Nanobody substitutions against a cupredoxin domain-containing protein

Target sequence: MSKKFAVVLVGMMSVLAVHAQADDMQQIPLHIKDHAFVPAEVKVPADKKFKLVITNDDDNAAEFESSELNREKVVAGHGEITVFIGPLSAGTYGFYDDFHRDTTGKLVAQP

Starting nanobody, numbered sequentially rather than by an antibody scheme: QVQLQESGGGLVQAGGSLRLSCAASGNTISNYAIGWYRQAPGKEREFVAAITRRGRTAYADSVKGRFTISRDNAKNTVYLQMNSLKPEDTAVYYCASYNYRYWGQGTQVTVSS

The predicted pose of the binder on its target:
Amino acid sequence: MSKKFAVVLVGMMSVLAVHAQADDMQQIPLHIKDHAFVPAEVKVPADKKFKLVITNDDDNAAEFESSELNREKVVAGHGEITVFIGPLSAGTYGFYDDFHRDTTGKLVAQP
Amino acid sequence: QVQLQESGGGLVQAGGSLRLSCAASGNTISNYAIGWYRQAPGKEREFVAAITRRGRTAYADSVKGRFTISRDNAKNTVYLQMNSLKPEDTAVYYCASYNYRYWGQGTQVTVSS
Repeated sequence: MSKKFAVVLVGMMSVLAVHAQADDMQQIPLHIKDHAFVPAEVKVPADKKFKLVITNDDDNAAEFESSELNREKVVAGHGEITVFIGPLSAGTYGFYDDFHRDTTGKLVAQP
Repeated sequence: QVQLQESGGGLVQAGGSLRLSCAASGNTISNYAIGWYRQAPGKEREFVAAITRRGRTAYADSVKGRFTISRDNAKNTVYLQMNSLKPEDTAVYYCASYNYRYWGQGTQVTVSS
């Protein structure tokens, strides 16, 4: 056994670069429950990529749809999806559920 | 307002296929995302498949790879192609739209062994 290898994740540049690339993307939860997005205003990082993890707690299909974000993703009843978003400039970005059109929300991108 | 009517159900042997139709009247189906749901005797209604206005789809895990939902806005109709049918698929199938206010009356699908 050699402790001379950069197998040690602590402080190793090449390992940190790989793990940083794979692990840096923030995951932000969003639930659909009783035909509502929870929360309806979702704080997200500006100028960074992130994952929006959407869990549909309802029996019926739902959707995360936004022309501003150029995203349209269907979530099966009791399903979960991941939506890759960003980087976004600071601001607000609307979305809605096309299966239940009065169900709306927004991402609030903040520095 | 839109009215939805299902058709195409029937009796089929296991491994067989059926195509269900959800025909709209009173409005164009292009204005609606449409879902298919089913209810077997003694069970709660469950999600089967859905299609958005732009044609994005989702499926219950139990039907993925066997069922295909599609829309033909020119015919004002949404279809559910059901392949490799199993006895467990036996149910009344419903289509629904917009806030689940508009449901069809249902079509019986029976899959025999």

Nothing here is measured: all structures and effects on binding are computed predictions.

1. What happens with R to S at position 53, where the binder's CDR2 arginine hydrogen-bonds to target Y96, forms a salt bridge with D98 and lies against the like-charged R101? Prediction: Affinity is expected to fall sharply. The mutant has no reliable pose, but serine is probably too short to reach these partners, and it has no charge to offer target D98.

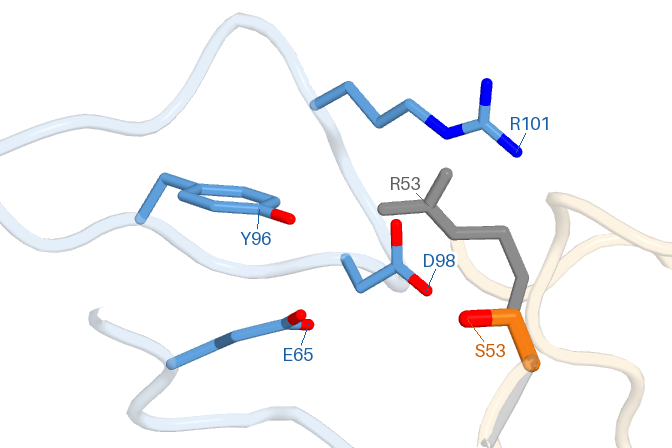
R to S at position 53, overlaid on the baseline pose, with the old side chain gray, the new one orange and target Y96, D98 and R101 blue. Dashes in these pictures mark polar contacts in a single prediction; the description keeps to bonds found in a majority of the models.

2. What about A to F at position 50, a CDR2 residue resting against target F99? Prediction: This is expected to reduce affinity greatly. The binder cannot be placed with confidence, perhaps because a ring overfills space suited to a methyl group.

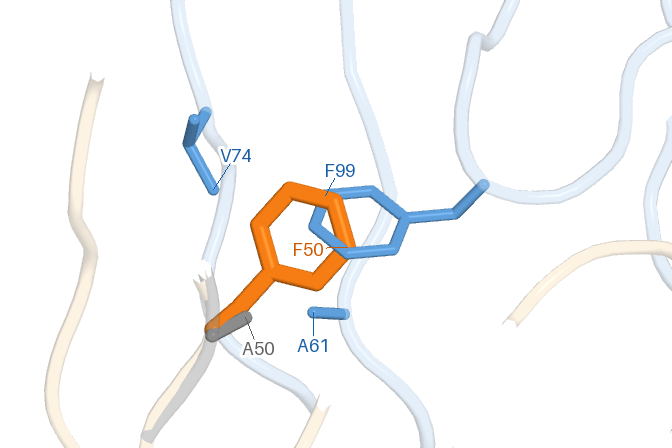
A to F at position 50, overlaid on the baseline pose near target A61, V74 and F99.

3. How does A to D at position 33 fare, given that this CDR1 alanine also touches target F99? Prediction: A large loss of affinity is expected. No dependable pose emerges, though burying a charge against an aromatic ring is likely to be costly.

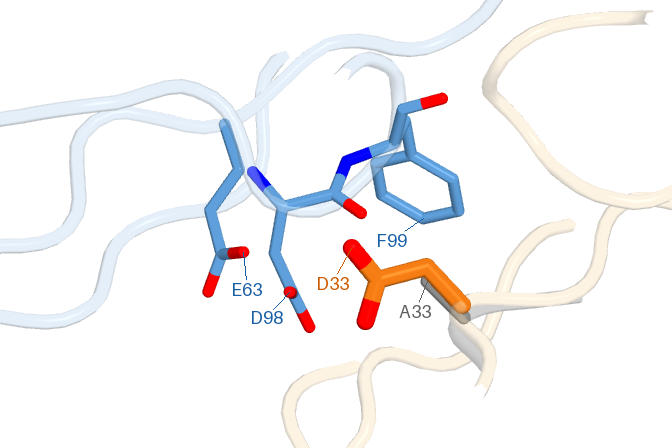
A to D at position 33, overlaid on the baseline pose near target E63, D98 and F99.

4. What follows from R to D at position 53, reversing the charge beside target Y96, D98 and R101? Prediction: The reversal is expected to reduce affinity steeply. The pose is uncertain, but repulsion from target D98 plausibly outweighs any attraction to R101.

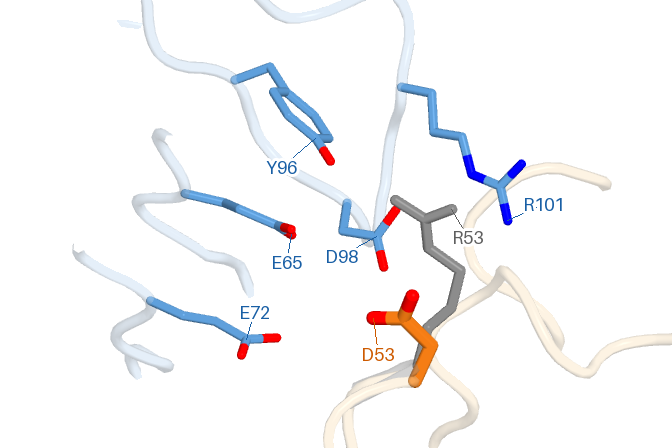
R to D at position 53, overlaid on the baseline pose near target Y96, D98 and R101.

5. What does T to R at position 52 do, where the CDR2 threonine hydrogen-bonds to target E72 and touches F99? Prediction: Much weaker binding is expected, so the starting design remains the baseline. The mutant's placement is unresolved. Although arginine could in principle pair with target E72, it may be too bulky here.

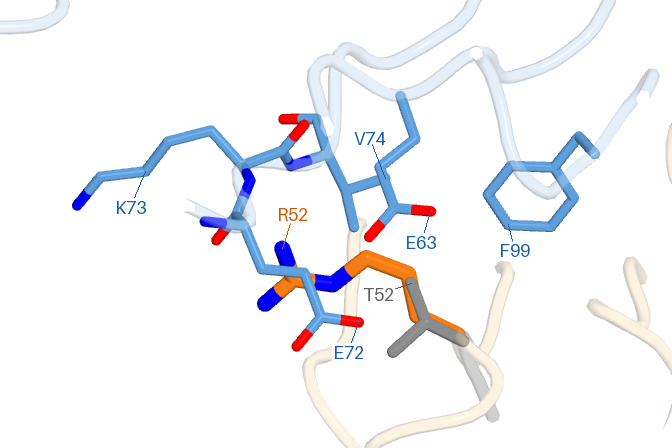
T to R at position 52, overlaid on the baseline pose near target E72, V74 and F99.

6. What if T to S at position 52 accompanies N to E at position 99? The threonine contacts target E72 and F99, while the CDR3 asparagine shares a backbone-to-backbone hydrogen bond with target F99. Prediction: Together they are expected to enhance affinity greatly, and both enter the baseline. Binder S52 keeps the bond to target E72 but leaves F99, which binder E99 only grazes. These contacts do not explain the gain, and this mutant alone cannot assign the credit.

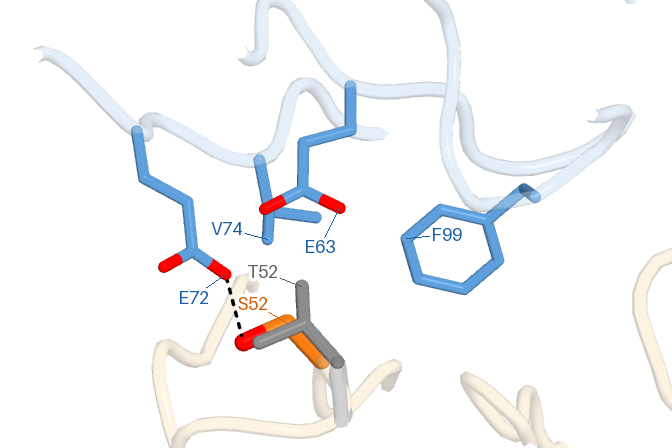
T to S at position 52, with target E72, V74 and F99.

7. How does R to K at position 53 compare, where the arginine now rests on target D98 in a salt bridge, close to R101? Prediction: Lysine is expected to reduce affinity. It makes the same kinds of contact, so the cause is unclear. Arginine's broad, flat charged group may pair better with the carboxylate.

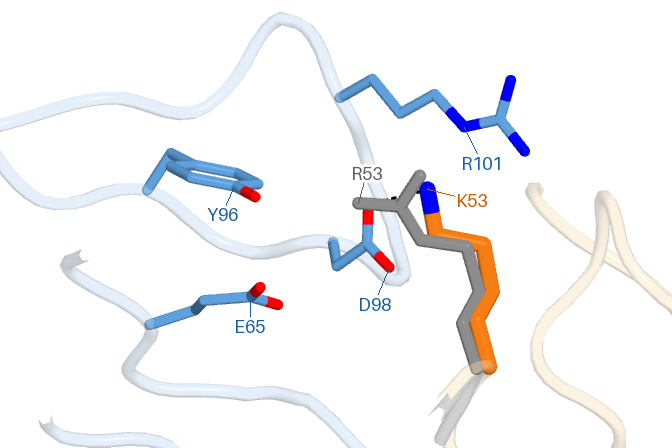
R to K at position 53, with target Y96, D98 and R101.

8. What comes of N to S at position 31, a CDR1 residue whose backbone hydrogen-bonds to target R101? Prediction: Affinity is expected to stay about the same, and the baseline keeps asparagine. The bond persists, probably because it does not involve the binder's side chain.

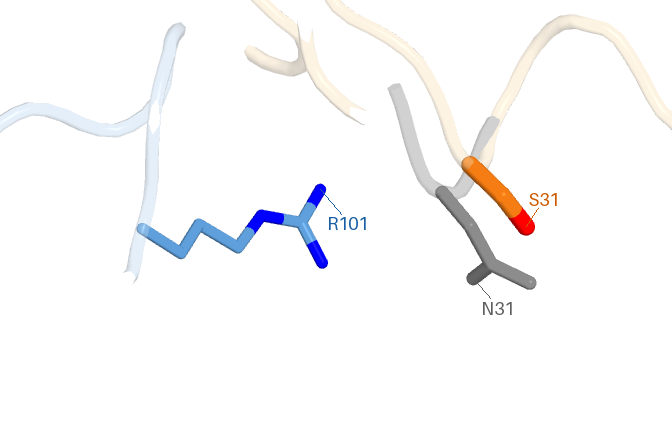
N to S at position 31, with target R101.

9. What is the effect of R to F at position 56, where the CDR2 arginine lies against target E72? Prediction: This substitution is expected to enhance affinity and is carried forward. The ring also lies against target E72, while binder R53 and R54 lose their close packing with target D98 and E72, respectively. The old arginine has no salt bridge in the preceding baseline, so a flat packing surface may be worth more here than a charge.

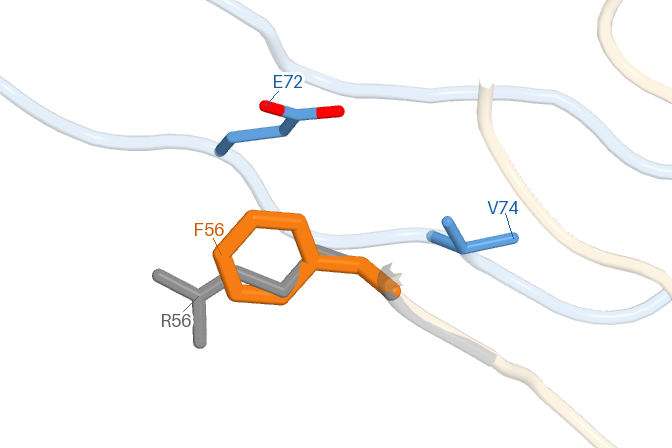
R to F at position 56, with target E72 and V74.

10. What about Y to N at position 98, a CDR3 tyrosine that by now only brushes target F99? Prediction: Enhanced affinity is expected, and asparagine joins the baseline. It settles against target F99 and hydrogen-bonds to R101. Binder E99 gains a bond to the target R101 backbone, binder Y100 meets target H35, and binder R54 packs against target E72 again. The smaller polar residue seems to let the loop seat more closely.

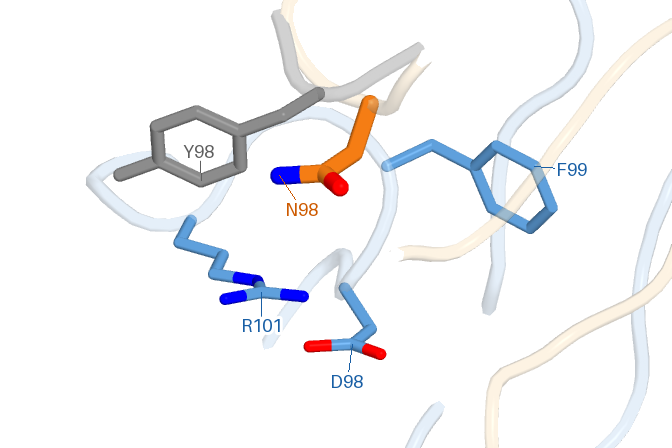
Y to N at position 98, with target D98, F99 and R101.

11. What happens with F to N at position 56, replacing the ring that lies against target E72? Prediction: The change is expected to reduce affinity greatly. Asparagine touches target E72 and even hydrogen-bonds to it, but binder A58 loses contact with target V75, and binder N98 loses its bond to target R101. The ring may help position the wider interface.

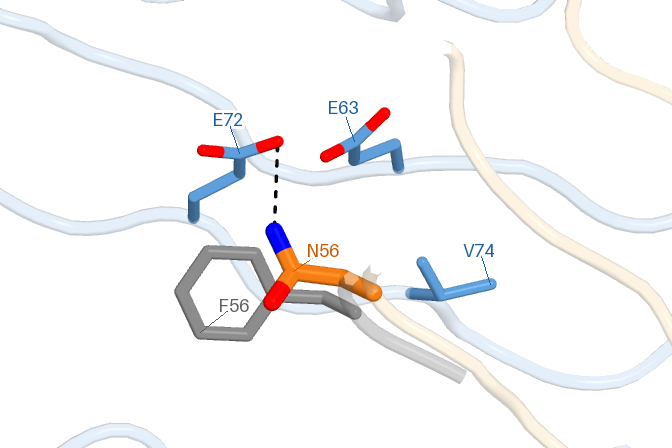
F to N at position 56, with target E63, E72 and V74.

12. How does Y to F at position 100 fare, where the CDR3 tyrosine touches target H35 and N60 and hydrogen-bonds to the A61 backbone? Prediction: Affinity is expected to drop markedly. Phenylalanine finds no stable contact. Binder N98 trades target R101 for N60 and A61, binder E99 swaps its backbone bond with target F99 for a salt bridge to R101, and binder A58 leaves target V75. The tyrosine hydroxyl probably anchors the loop.

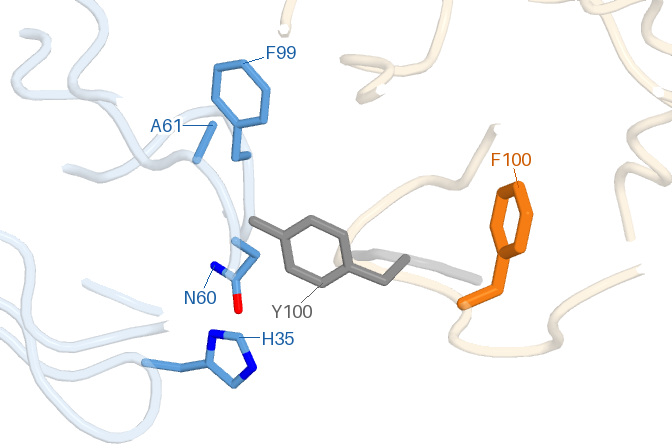
Y to F at position 100, with target H35, N60 and A61.

13. What does S to T at position 52 do, restoring the original residue where serine hydrogen-bonds to target E72? Prediction: A large reduction in affinity is expected. Threonine keeps that bond, yet binder A58 parts from target V75 and binder N98 no longer bonds to target R101. This isolates a benefit of serine in the current baseline, and suggests that even an extra methyl group disturbs the fit.

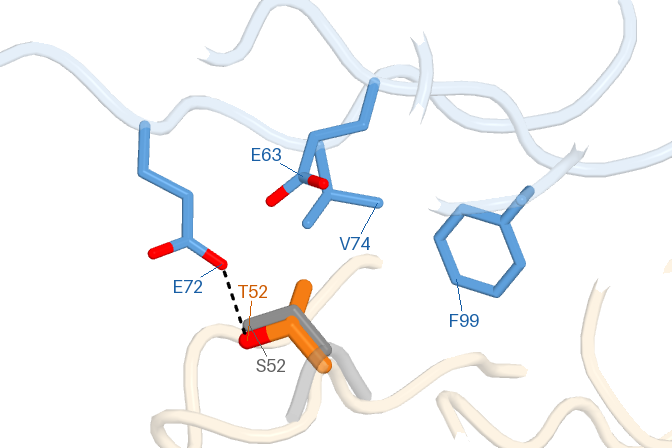
S to T at position 52, with target E72, V74 and F99.

14. What if R to G at position 53 comes with Y to R at position 59, both in CDR2? Binder R53 pairs with target D98 and touches R101, while binder Y59 just skims target A76. Prediction: The pair is expected to reduce affinity severely. There is no trustworthy pose. Losing the salt bridge would fit the other position 53 mutants, but the share of each substitution is unknown.

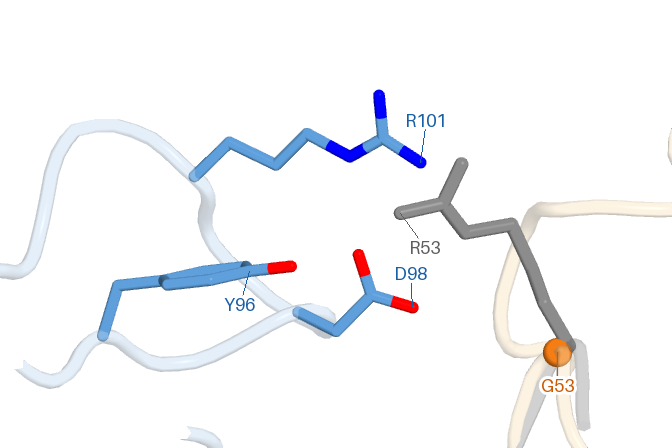
R to G at position 53, with target Y96, D98 and R101.

15. What about S to R at position 52 with E to N at position 99? The serine bonds to target E72, while the glutamate touches target H100 and bonds to the backbones of F99 and R101. Prediction: Far lower affinity is expected. The binding geometry is uncertain. Crowding by arginine would agree with mutant 5, though the substitution at 99 may contribute.

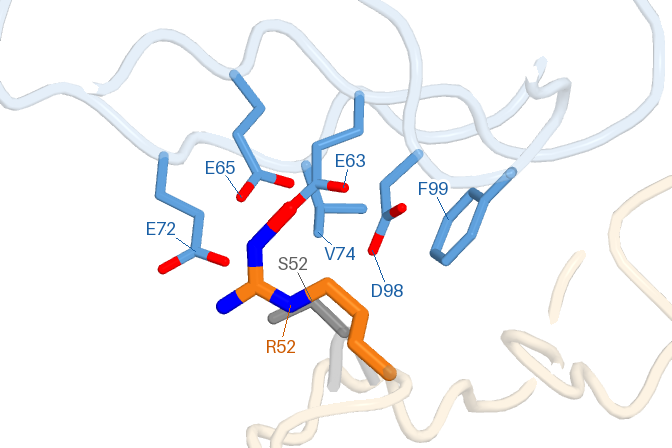
S to R at position 52, with target E63, E72 and F99.

16. What follows from E to D at position 99, shortening the acidic residue that runs along target F99, H100 and R101? Prediction: This is expected to reduce affinity substantially. The binder shifts, leaving aspartate in only faint contact with target H35 and N60. New contacts form elsewhere, but binder Y37 loses target N60 and A61, and binder S52 loses its bond to target E72. Since the charge is unchanged, reach probably matters.

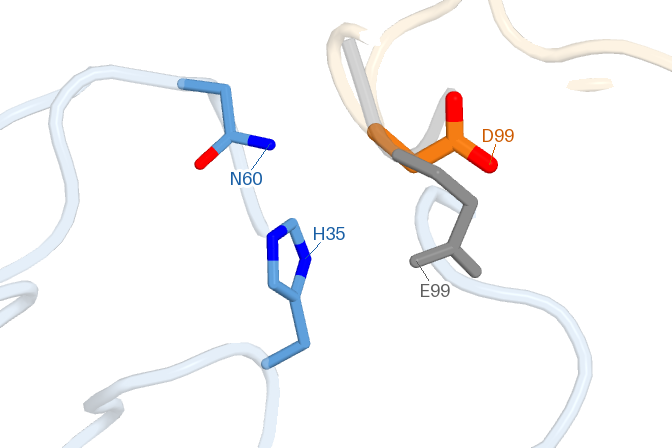
E to D at position 99, with the baseline overlaid on the mutant's pose near target H35 and N60.

17. How does R to Y at position 54 compare, where the CDR2 arginine lies against target E72 and forms a salt bridge with it? Prediction: Binding is expected to weaken greatly. Tyrosine keeps the packing without the salt bridge, and binder N98 loses its bond to target R101. Positive charge appears to be important here.

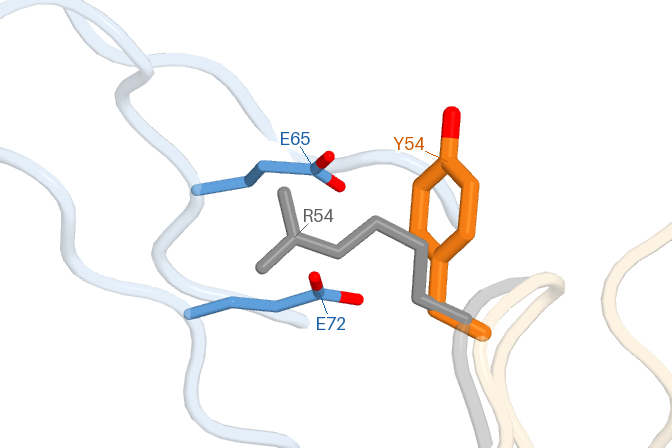
R to Y at position 54, with target E65 and E72.

18. What comes of N to Q at position 31, lengthening the residue whose backbone bonds to target R101? Prediction: Expected affinity is essentially unchanged, and the baseline stands. As with serine, the bond survives, suggesting that this side chain contributes little.

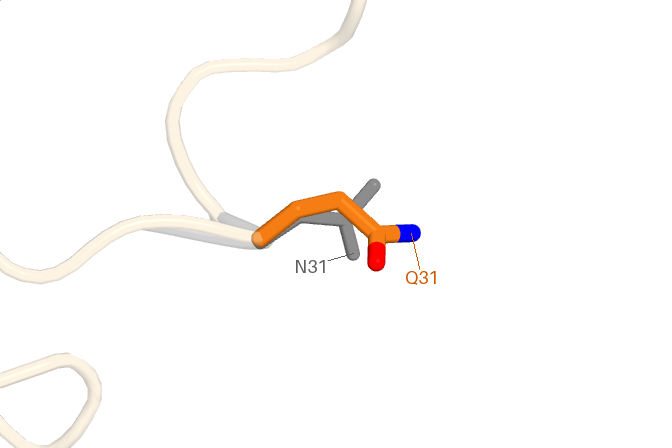
N to Q at position 31, with no target residue near enough to draw.

The best design overall carries T to S at position 52, R to F at position 56, Y to N at position 98 and N to E at position 99. Its interface is modelled with confidence, and its predicted affinity is far above that of the starting nanobody.

Final sequence: QVQLQESGGGLVQAGGSLRLSCAASGNTISNYAIGWYRQAPGKEREFVAAISRRGFTAYADSVKGRFTISRDNAKNTVYLQMNSLKPEDTAVYYCASNEYRYWGQGTQVTVSS

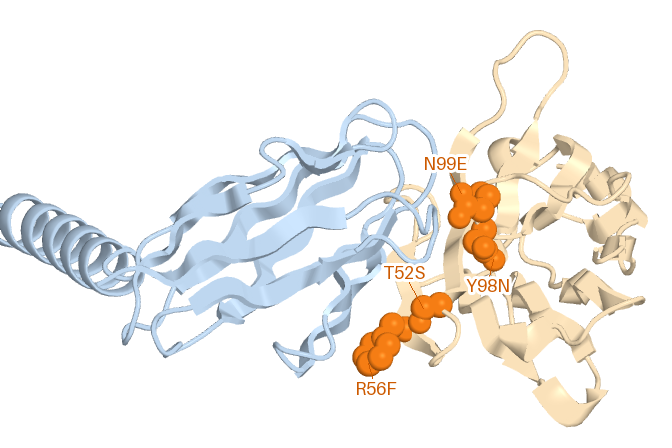
The final complex, with the target pale blue, the binder pale orange and the substituted side chains as orange spheres.

What does this target want from a binder? In CDR2, the predictions favor arginines at 53 and 54 to pair with target D98 and E72, with a small serine at 52 and a phenylalanine ring at 56 also meeting target E72. In CDR3, they favor a compact asparagine at 98 and the reach of glutamate at 99 along target F99 to R101, plus tyrosine at 100 to bond to the target A61 backbone. Binder alanines 33 and 50 suit the space around target F99. Binder Y37, F47 and A58 cover target N60, A61 and V74 to A76, though no mutant tests them, and binder position 31 tolerates serine or glutamine.

The predictions argue against extra bulk at binder positions 50 and 52, an acid at 33, replacing the arginine at 53 or 54, a small polar residue at 56, a shorter acid at 99 and removal of the hydroxyl at 100.